# Fitting a minibinder to an AraC/XylS-type protein

How does one small protein cover both a helical surface and an extended tail? Helices offer ledges for side chains to rest on, while a strand offers backbone hydrogen bonds, here flanked by charged groups. Our target, an HTH araC/xylS-type domain-containing protein, presents both to a 91-residue minibinder.

Target sequence: MTPYQSDRIVCTLGGHKEPNLHRWGPGIRDIYALHYIVSGRGTLVTRGVSHPVGPGESFVIFPHTEVYYYPDRDDPWAYVWIEYKGEEAERLMAATCLTPDAPVTGPADRDLSPLFDIMENGNVLPHEKLRSVARLQLLLSYYIEQFPNASLARQTDYVWAAKEYIHHNYWRSGVKVADVVRSVAIERSYLFRLFREATGMSVSAYLTSYRMSRAASLLAESGLAIQAVAYSVGYQDPLYFSRAFKKTTSHTPTEYRRLHRTNDRASADRYLNNTQLPDSL

Starting binder: GKVKVDERGFRELGLSEEIVETIVELLEEIGVPNSDISKVYPDSPLVPRSPNVFSFILGVKLKSTGIPEFFKVTLERDPERNQVRVRVERL

Computed backbone of the complex, before any changes:
Amino acid sequence: MTPYQSDRIVCTLGGHKEPNLHRWGPGIRDIYALHYIVSGRGTLVTRGVSHPVGPGESFVIFPHTEVYYYPDRDDPWAYVWIEYKGEEAERLMAATCLTPDAPVTGPADRDLSPLFDIMENGNVLPHEKLRSVARLQLLLSYYIEQFPNASLARQTDYVWAAKEYIHHNYWRSGVKVADVVRSVAIERSYLFRLFREATGMSVSAYLTSYRMSRAASLLAESGLAIQAVAYSVGYQDPLYFSRAFKKTTSHTPTEYRRLHRTNDRASADRYLNNTQLPDSL
Amino acid sequence: GKVKVDERGFRELGLSEEIVETIVELLEEIGVPNSDISKVYPDSPLVPRSPNVFSFILGVKLKSTGIPEFFKVTLERDPERNQVRVRVERL
């Protein structure tokens, strides 16, 4: 059994402050604290830099980072905030452009303050904890949309989006190329050009190839009836499936199963020393 | 012949030749003989799972059938040991 990574995600505290003269720090927290400024102004000081923050803007306190913040004397901020931690929190924050060196956003394109109503009554009952996590994830999804990590924004890849739709939906016999086009929300001929340039094949051919690949795996790894294999990969007609499979693989499904039953190593791994992954994606 | 690798594809993901060679070796360990592989290629971008863990979908085109097989590759950075764990699993 591999060690679990850190705890999933938990909300620990949240609230709101009317216009106020409260100051905090210098100090270090062991959690994320996301603040959204409803009105007024203030300053976050962290890592030797002062960051002014105003209405509709947000700042984040990061774990293990020294911060100090204070309101503008003449126009003190009102804000809402939520505190949270866990490995899933780290993953979600990494999808935003917010970092300890860049802990402030510009103004949001809508009022985010209602989304900060996350914590229920002491947050002690299982359903309260579940709902607080769901609300936090909803809130963070807007930050990911509006203030994305530039690396992940460059990874908005229409070809991958089309492949992902196919990977999740190939099993439905009603899936058509039009559904794939709709899922990526761009012009049809543009998607087809991008897809062929990237893969060397059409969207339709990729769907068929993926279905045949999944069928081959089922034949090798299971005792499912041929009709069940066909249904499982999106074919309503087992005879048509068998003909397509033979055309693609040069074997009937039954012949393929007989020749390709696997010894079931589901996975393997290896550790490499002194090898690096890219620091940013 | 030799296993053909989509070198441009893996370079675009920022993956070293050593990692790609390791992936090819692991495919044999899970029952995909190198002699049956006509090409390996990334079929997705790298997807961050956590600050030190990334995954992507690997496509493997087979000579015997002409159909690709797909696998999940997980790459886990251990900065304390200066190591990367490469894991390949059937999708």
């Amino acid at each position: 059994m591999t060690p679990y990574q850190s705890d999933r995600i938990v909300c620990t505290l949240g609230g709101h402050k009317e216009p106020n003269l409260h100051r905090w720090g210098p100090g270090i927290r062991d959690i994320y604290a996301l603040h959204y400024i409803v009105s007024g102004r203030g300053t976050l000081v962290t890592r030797g830099v002062s960051h002014p923050v105003g209405p509709g803007e947000s700042f984040v306190i990061f774990p293990h980072t020294e911060v100090y913040y204070y309101p503008d004397r003449d126009d003190p901020w009102a804000y809402v905030w939520i505190e949270y931690k866990g490995e899933e929190a780290e993953r979600l924050m990494a999808a935003t452009c917010l970092t300890p060196d860049a802990p402030v956003t510009g103004p949001a394109d809508r009022d985010l303050s209602p989304l900060f109503d996350i914590m229920e009554n002491g947050n002690v009952l299982p359903h309260e904890k579940l709902r607080s996590v769901a609300r936090l994830q909803l809130l963070l999804s807007y930050y990911i949309e509006q203030f994305p990590n530039a690396s992940l924004a460059r990874q908005t890849d229409y070809v991958w989006a089309a492949k992902e739709y196919i990977h999740h939906n190939y099993w439905r016999s009603g899936v058509k190329v039009a559904d794939v086009v709709r899922s990526v929300a761009i012009e049809r001929s543009y998607l087809f050009r991008l897809f062929r340039e990237a893969t060397g094949m059409s969207v339709s051919a990729y769907l068929t190839s993926y279905r045949m690949s999944r069928a081959a795996s089922l034949l090798a790894e299971s005792g499912l009836a041929i009709q069940a294999v066909a249904y499982s990969v999106g074919y309503q007609d087992p005879l048509y499936f068998s003909r397509a499979f033979k055309k693609t693989t040069s074997h009937t499904p039954t012949e393929y199963r007989r020749l390709h039953r696997t010894n079931d190593r589901a996975s393997a791994d290896r550790y490499l020393n002194n090898t690096q992954l890219p620091d940013s994606l | 012949g030799k296993v053909k690798v989509d070198e441009r594809g893996f370079r675009e993901l920022g993956l070293s030749e050593e990692i790609v060679e390791t992936i090819v070796e692991l495919l044999e360990e899970i029952g995909v003989p190198n002699s049956d592989i006509s090409k390996v290629y990334p079929d997705s971008p790298l997807v961050p799972r956590s600050p030190n863990v990334f995954s992507f979908i690997l496509g493997v085109k087979l000579k015997s059938t002409g159909i690709p097989e797909f696998f999940k590759v997980t790459l886990e950075r251990d900065p304390e040991r200066n190591q990367v764990r490469v894991r390949v699993e059937r999708l």

Nothing here is measured in a lab: every structure and outcome is computed. Mutations are always in the binder.

## Step 1: Ile67 and Phe70

Leucine goes in place of both Ile67, which rests on the target's Met212, Ser213, Thr248 and Thr249, and Phe70, which meets its Tyr210 and Ser213. Predicted affinity falls, and the starting design stays. The variant has no reliable placement. Both residues remain hydrophobic, so shape may matter, though either mutation could be responsible.

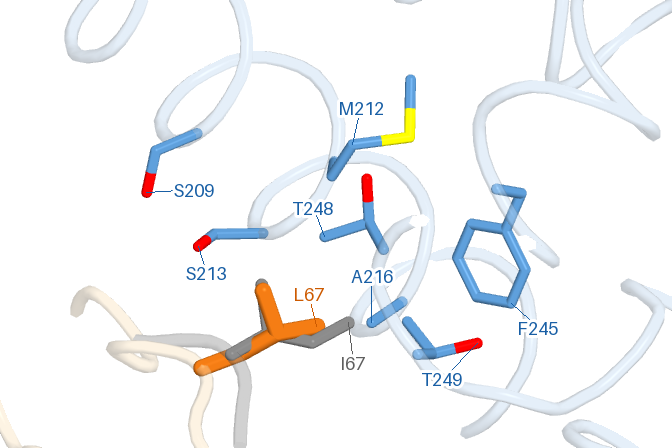
Leucine in place of Ile67 near target Met212, Ser213 and Thr248, with the old side chain gray, the new orange and the target blue. Throughout, dashed lines are the polar contacts of just the one model drawn; a bond that most other predictions lack is treated as absent in the text.

## Step 2: Glu69 and Arg90

Leucine goes in place of Glu69, which grazes target Ser213 and Tyr256, and methionine in place of Arg90, whose backbone hydrogen-bonds to target Ala266. The binder is predicted to bind better, and both mutations carry forward.

Met90 lies against the target's Ser217, Tyr256 and His260, while Leu69 brushes its Ser213, Thr248 and Thr249. Uncharged side chains plausibly settle more easily against these helices, but the two share the credit.

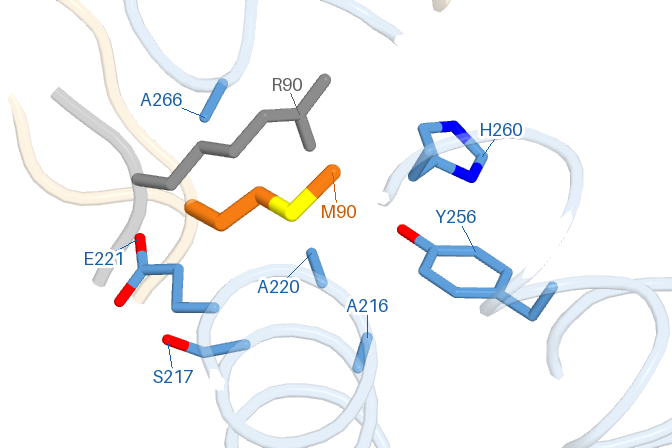
Methionine in place of Arg90, with target Ser217, Tyr256, His260 and Ala266.

## Step 3: Gly14 and Phe70

Valine goes in place of Gly14, a loop residue skimming target Pro278, and alanine in place of Phe70, now nestled against target Tyr206, Ser209, Tyr210 and Ser213. The prediction is a large setback, with no dependable pose. Alanine removes the ring, and valine may strain the loop.

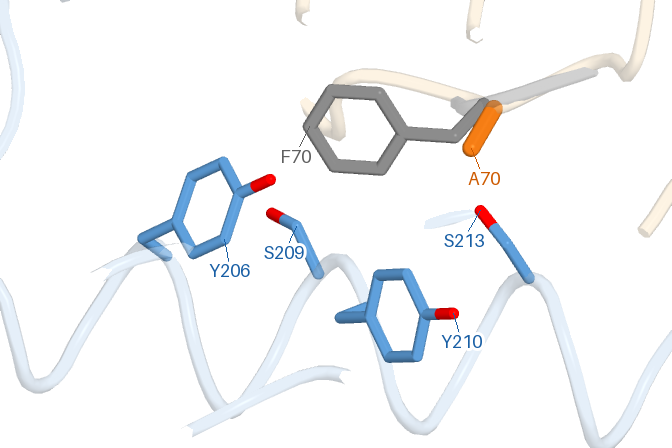
Alanine in place of Phe70, overlaid on the earlier pose, with target Tyr206 and Tyr210.

## Step 4: Ile30 and Pro68

Aspartate goes in place of Ile30, which touches target Ser267 and Ala268, and tryptophan in place of Pro68, which touches target Met201. Modelled affinity stands far below that of the best design so far, and the binder's position is uncertain. A partly buried charge or an oversized ring could be the cause.

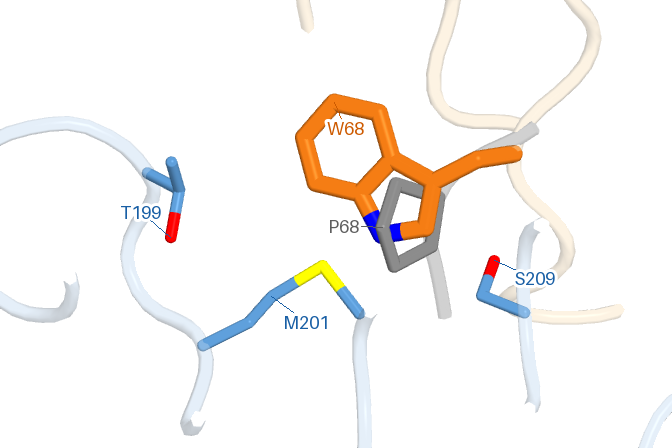
Tryptophan in place of Pro68, with target Thr199, Met201 and Ser209.

## Step 5: Asp43 and Arg49

Alanine goes in place of Asp43, which forms a salt bridge with target Lys163 and a hydrogen bond with target Tyr206. Isoleucine goes in place of Arg49, which has no lasting target contact. Computed affinity drops sharply, and no convincing complex emerges. Losing the carboxylate is the obvious suspect, but Arg49 could matter indirectly.

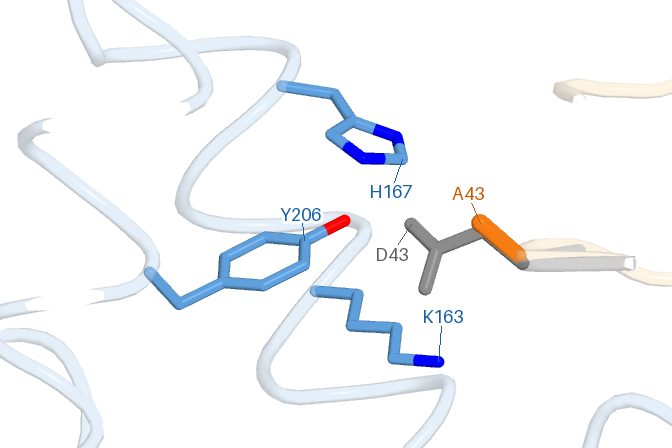
Alanine in place of Asp43, overlaid on the earlier pose, with target Lys163 and Tyr206.

## Step 6: Glu29 and Leu69

Methionine goes in place of Glu29, the salt-bridge partner of target Arg265 and Arg270, and alanine in place of the lightly engaged Leu69. The pair is predicted to bind worse. Met29 meets target Ala268 but cannot pair with arginine, and Ala69 skims only target Ser213. Either loss could explain the decline.

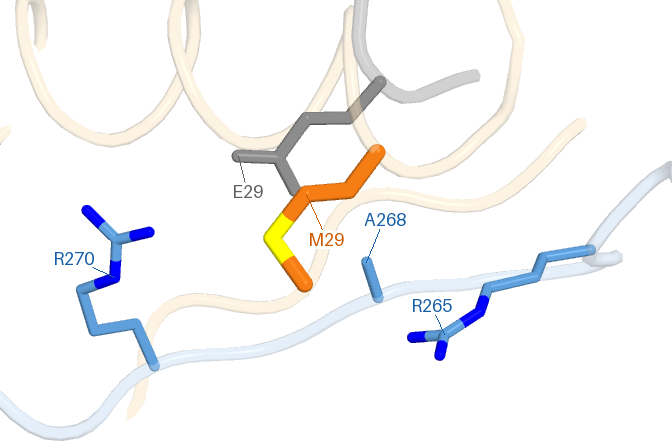
Methionine in place of Glu29, with target Arg265, Ala268 and Arg270.

## Step 7: Leu62 and Pro68

Isoleucine goes in place of Leu62, which just reaches target Thr248, and glutamate in place of Pro68, beside target Met201. This is a major predicted setback, leaving no trustworthy pose. Both variants lacking Pro68 fare badly, so its compact, rigid ring may matter, although neither tests it alone.

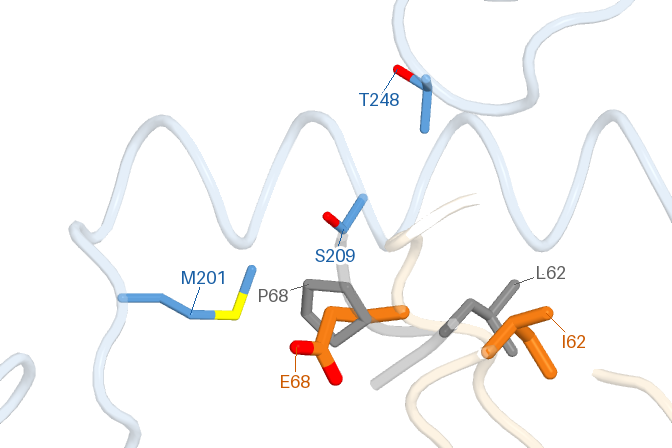
Glutamate in place of Pro68 and isoleucine in place of Leu62, with target Met201, Ser209 and Thr248.

## Step 8: Arg49 and Phe70

Glutamate goes in place of Arg49, still without a regular target partner, and lysine in place of Phe70, beside the target's Tyr206 and Tyr210. Expected affinity lands well below that of the best design so far, with the pose unresolved. Lysine may be costly to bury here, though the charge reversal at 49 clouds the reading.

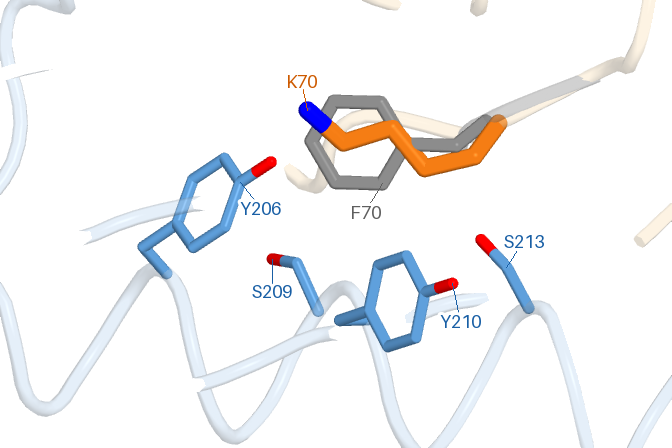
Lysine in place of Phe70, overlaid on the earlier pose, with target Tyr206 and Tyr210.

## Step 9: Phe70

Valine goes in place of Phe70, against the same target tyrosines. Predicted affinity falls steeply, and the binder finds no clear seat. This time the position is isolated. Together with the leucine, alanine and lysine variants, it suggests that this patch needs a broad aromatic ring, and that hydrophobicity alone is insufficient.

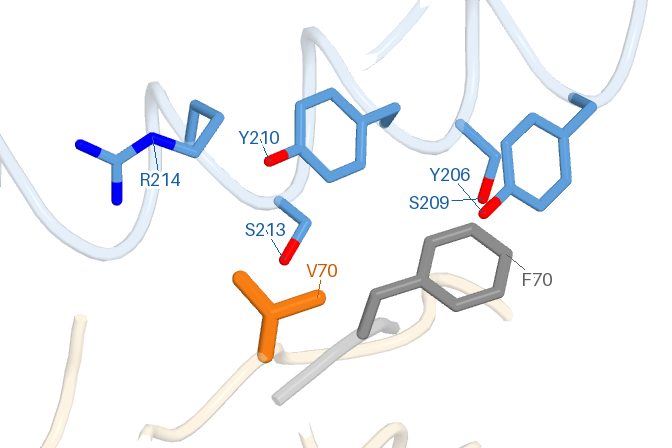
Valine in place of Phe70, with target Tyr206, Ser209, Tyr210 and Ser213.

## Step 10: Leu26 and Ile30

Tyrosine goes in place of both Leu26 and Ile30, helix residues that together cover target Ser267 through Arg270. The modelled binder binds worse.

Tyr26 hydrogen-bonds to the backbone of target Ala268 and touches Arg270, while Tyr30 meets target Arg265. However, binder Val88 loses its backbone bond to Ala268. The larger rings may be prying the paired strands apart.

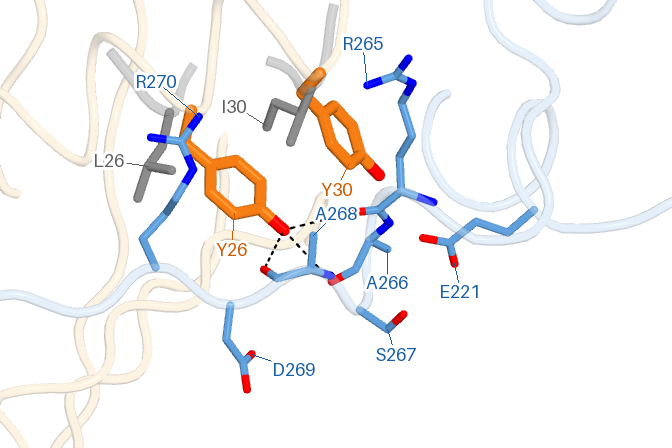
Tyrosines in place of Leu26 and Ile30, with target Arg265, Ala268 and Arg270.

## Step 11: Val88

Tryptophan goes in place of Val88, whose backbone pairs with target Ala268. The computed result is a severe setback, without a credible pose. Tryptophan keeps the same backbone groups, so its bulk probably disturbs the strand pairing or the binder's own packing.

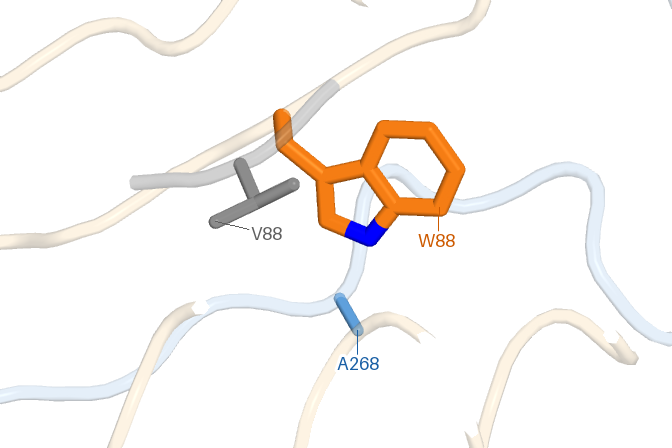
Tryptophan in place of Val88, beside target Ala268.

## Step 12: Arg85

Lysine goes in place of Arg85, which lies against target Tyr271 and forms a salt bridge with target Asp269. Predicted affinity rises above that of the best design so far, and Lys85 carries forward.

Lysine keeps the charge and the same partners. Elsewhere, binder Glu29 gains contact with target Ala268, and binder Leu69 settles onto target Thr249. A subtle repositioning may help, but the local contacts do not explain the gain.

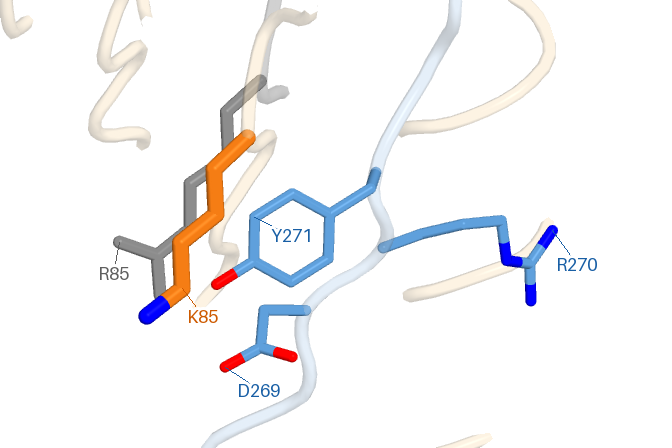
Lysine in place of Arg85, with target Asp269 and Tyr271.

## Step 13: Phe54

Alanine goes in place of Phe54, which rests on Leu277 in the target's tail. Modelled affinity falls a long way, so Phe54 stays. Ala54 touches target Leu281 instead, and binder Glu29 and Leu69 lose the contacts they just gained. Removing the ring may loosen the fit in this sequence.

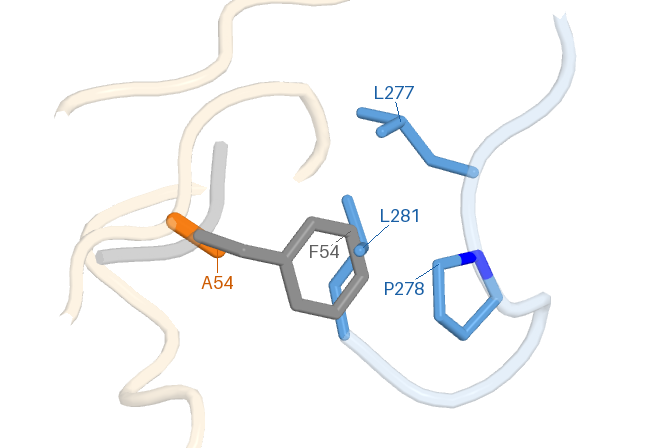
Alanine in place of Phe54, with target Leu277, Pro278 and Leu281.

## Step 14: Phe54 and Leu62

Alanine again goes in place of Phe54, beside target Leu277, now with tyrosine in place of Leu62, at the fringe of target Thr248. The binder is predicted to bind better, and both mutations are kept.

Ala54 again meets target Leu281, and binder Met90 gains target Ala216 while losing His260. Tyr62 is the only difference from step 13, so it accounts for the reversal, yet it has no persistent target contact. It might act through the binder's own packing, but the contacts offer no explanation, and it is untested alongside Phe54.

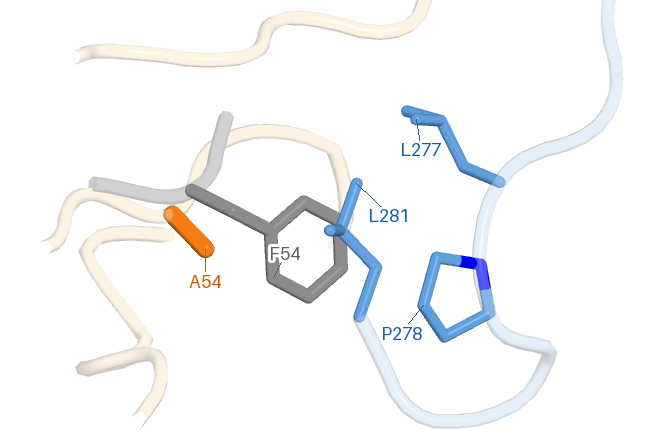
Alanine in place of Phe54, with target Leu277 and Leu281.

## What this target wants

The best design overall comes from step 14 and carries Ala54, Tyr62, Leu69, Lys85 and Met90. Its computed interface is confident, and its predicted binding is far better than the starting design's.

Final binder: GKVKVDERGFRELGLSEEIVETIVELLEEIGVPNSDISKVYPDSPLVPRSPNVASFILGVKYKSTGIPLFFKVTLERDPERNQVKVRVEML

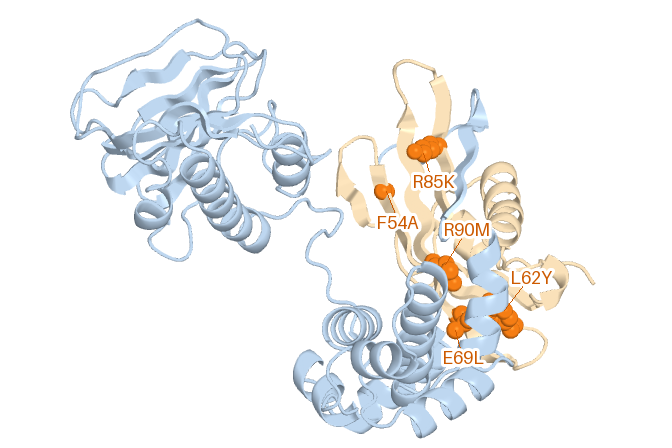
The final complex, with the target pale blue, the binder pale orange and the mutated side chains as orange spheres.

Along the target's tail, the predictions favor backbone pairing through binder positions 82, 84, 86, 88 and 90, with compact valine at 88 and lysine at 85 facing target Asp269. On the neighbouring binder helix, they favor aliphatic residues at 26 and 30 and glutamate at 29 facing target Arg270, though these are tested only in pairs.

Against the target's helices, the clearest predicted preference is phenylalanine at binder position 70. Paired mutations also support Asp43 opposite target Lys163, Ile67, Pro68, and the nonpolar Leu69 and Met90.

The predictions argue against smaller or charged side chains at 70, extra bulk along the paired strands, and giving up salt bridges. They favor alanine at 54 only in the company of Tyr62, so those positions are best judged together.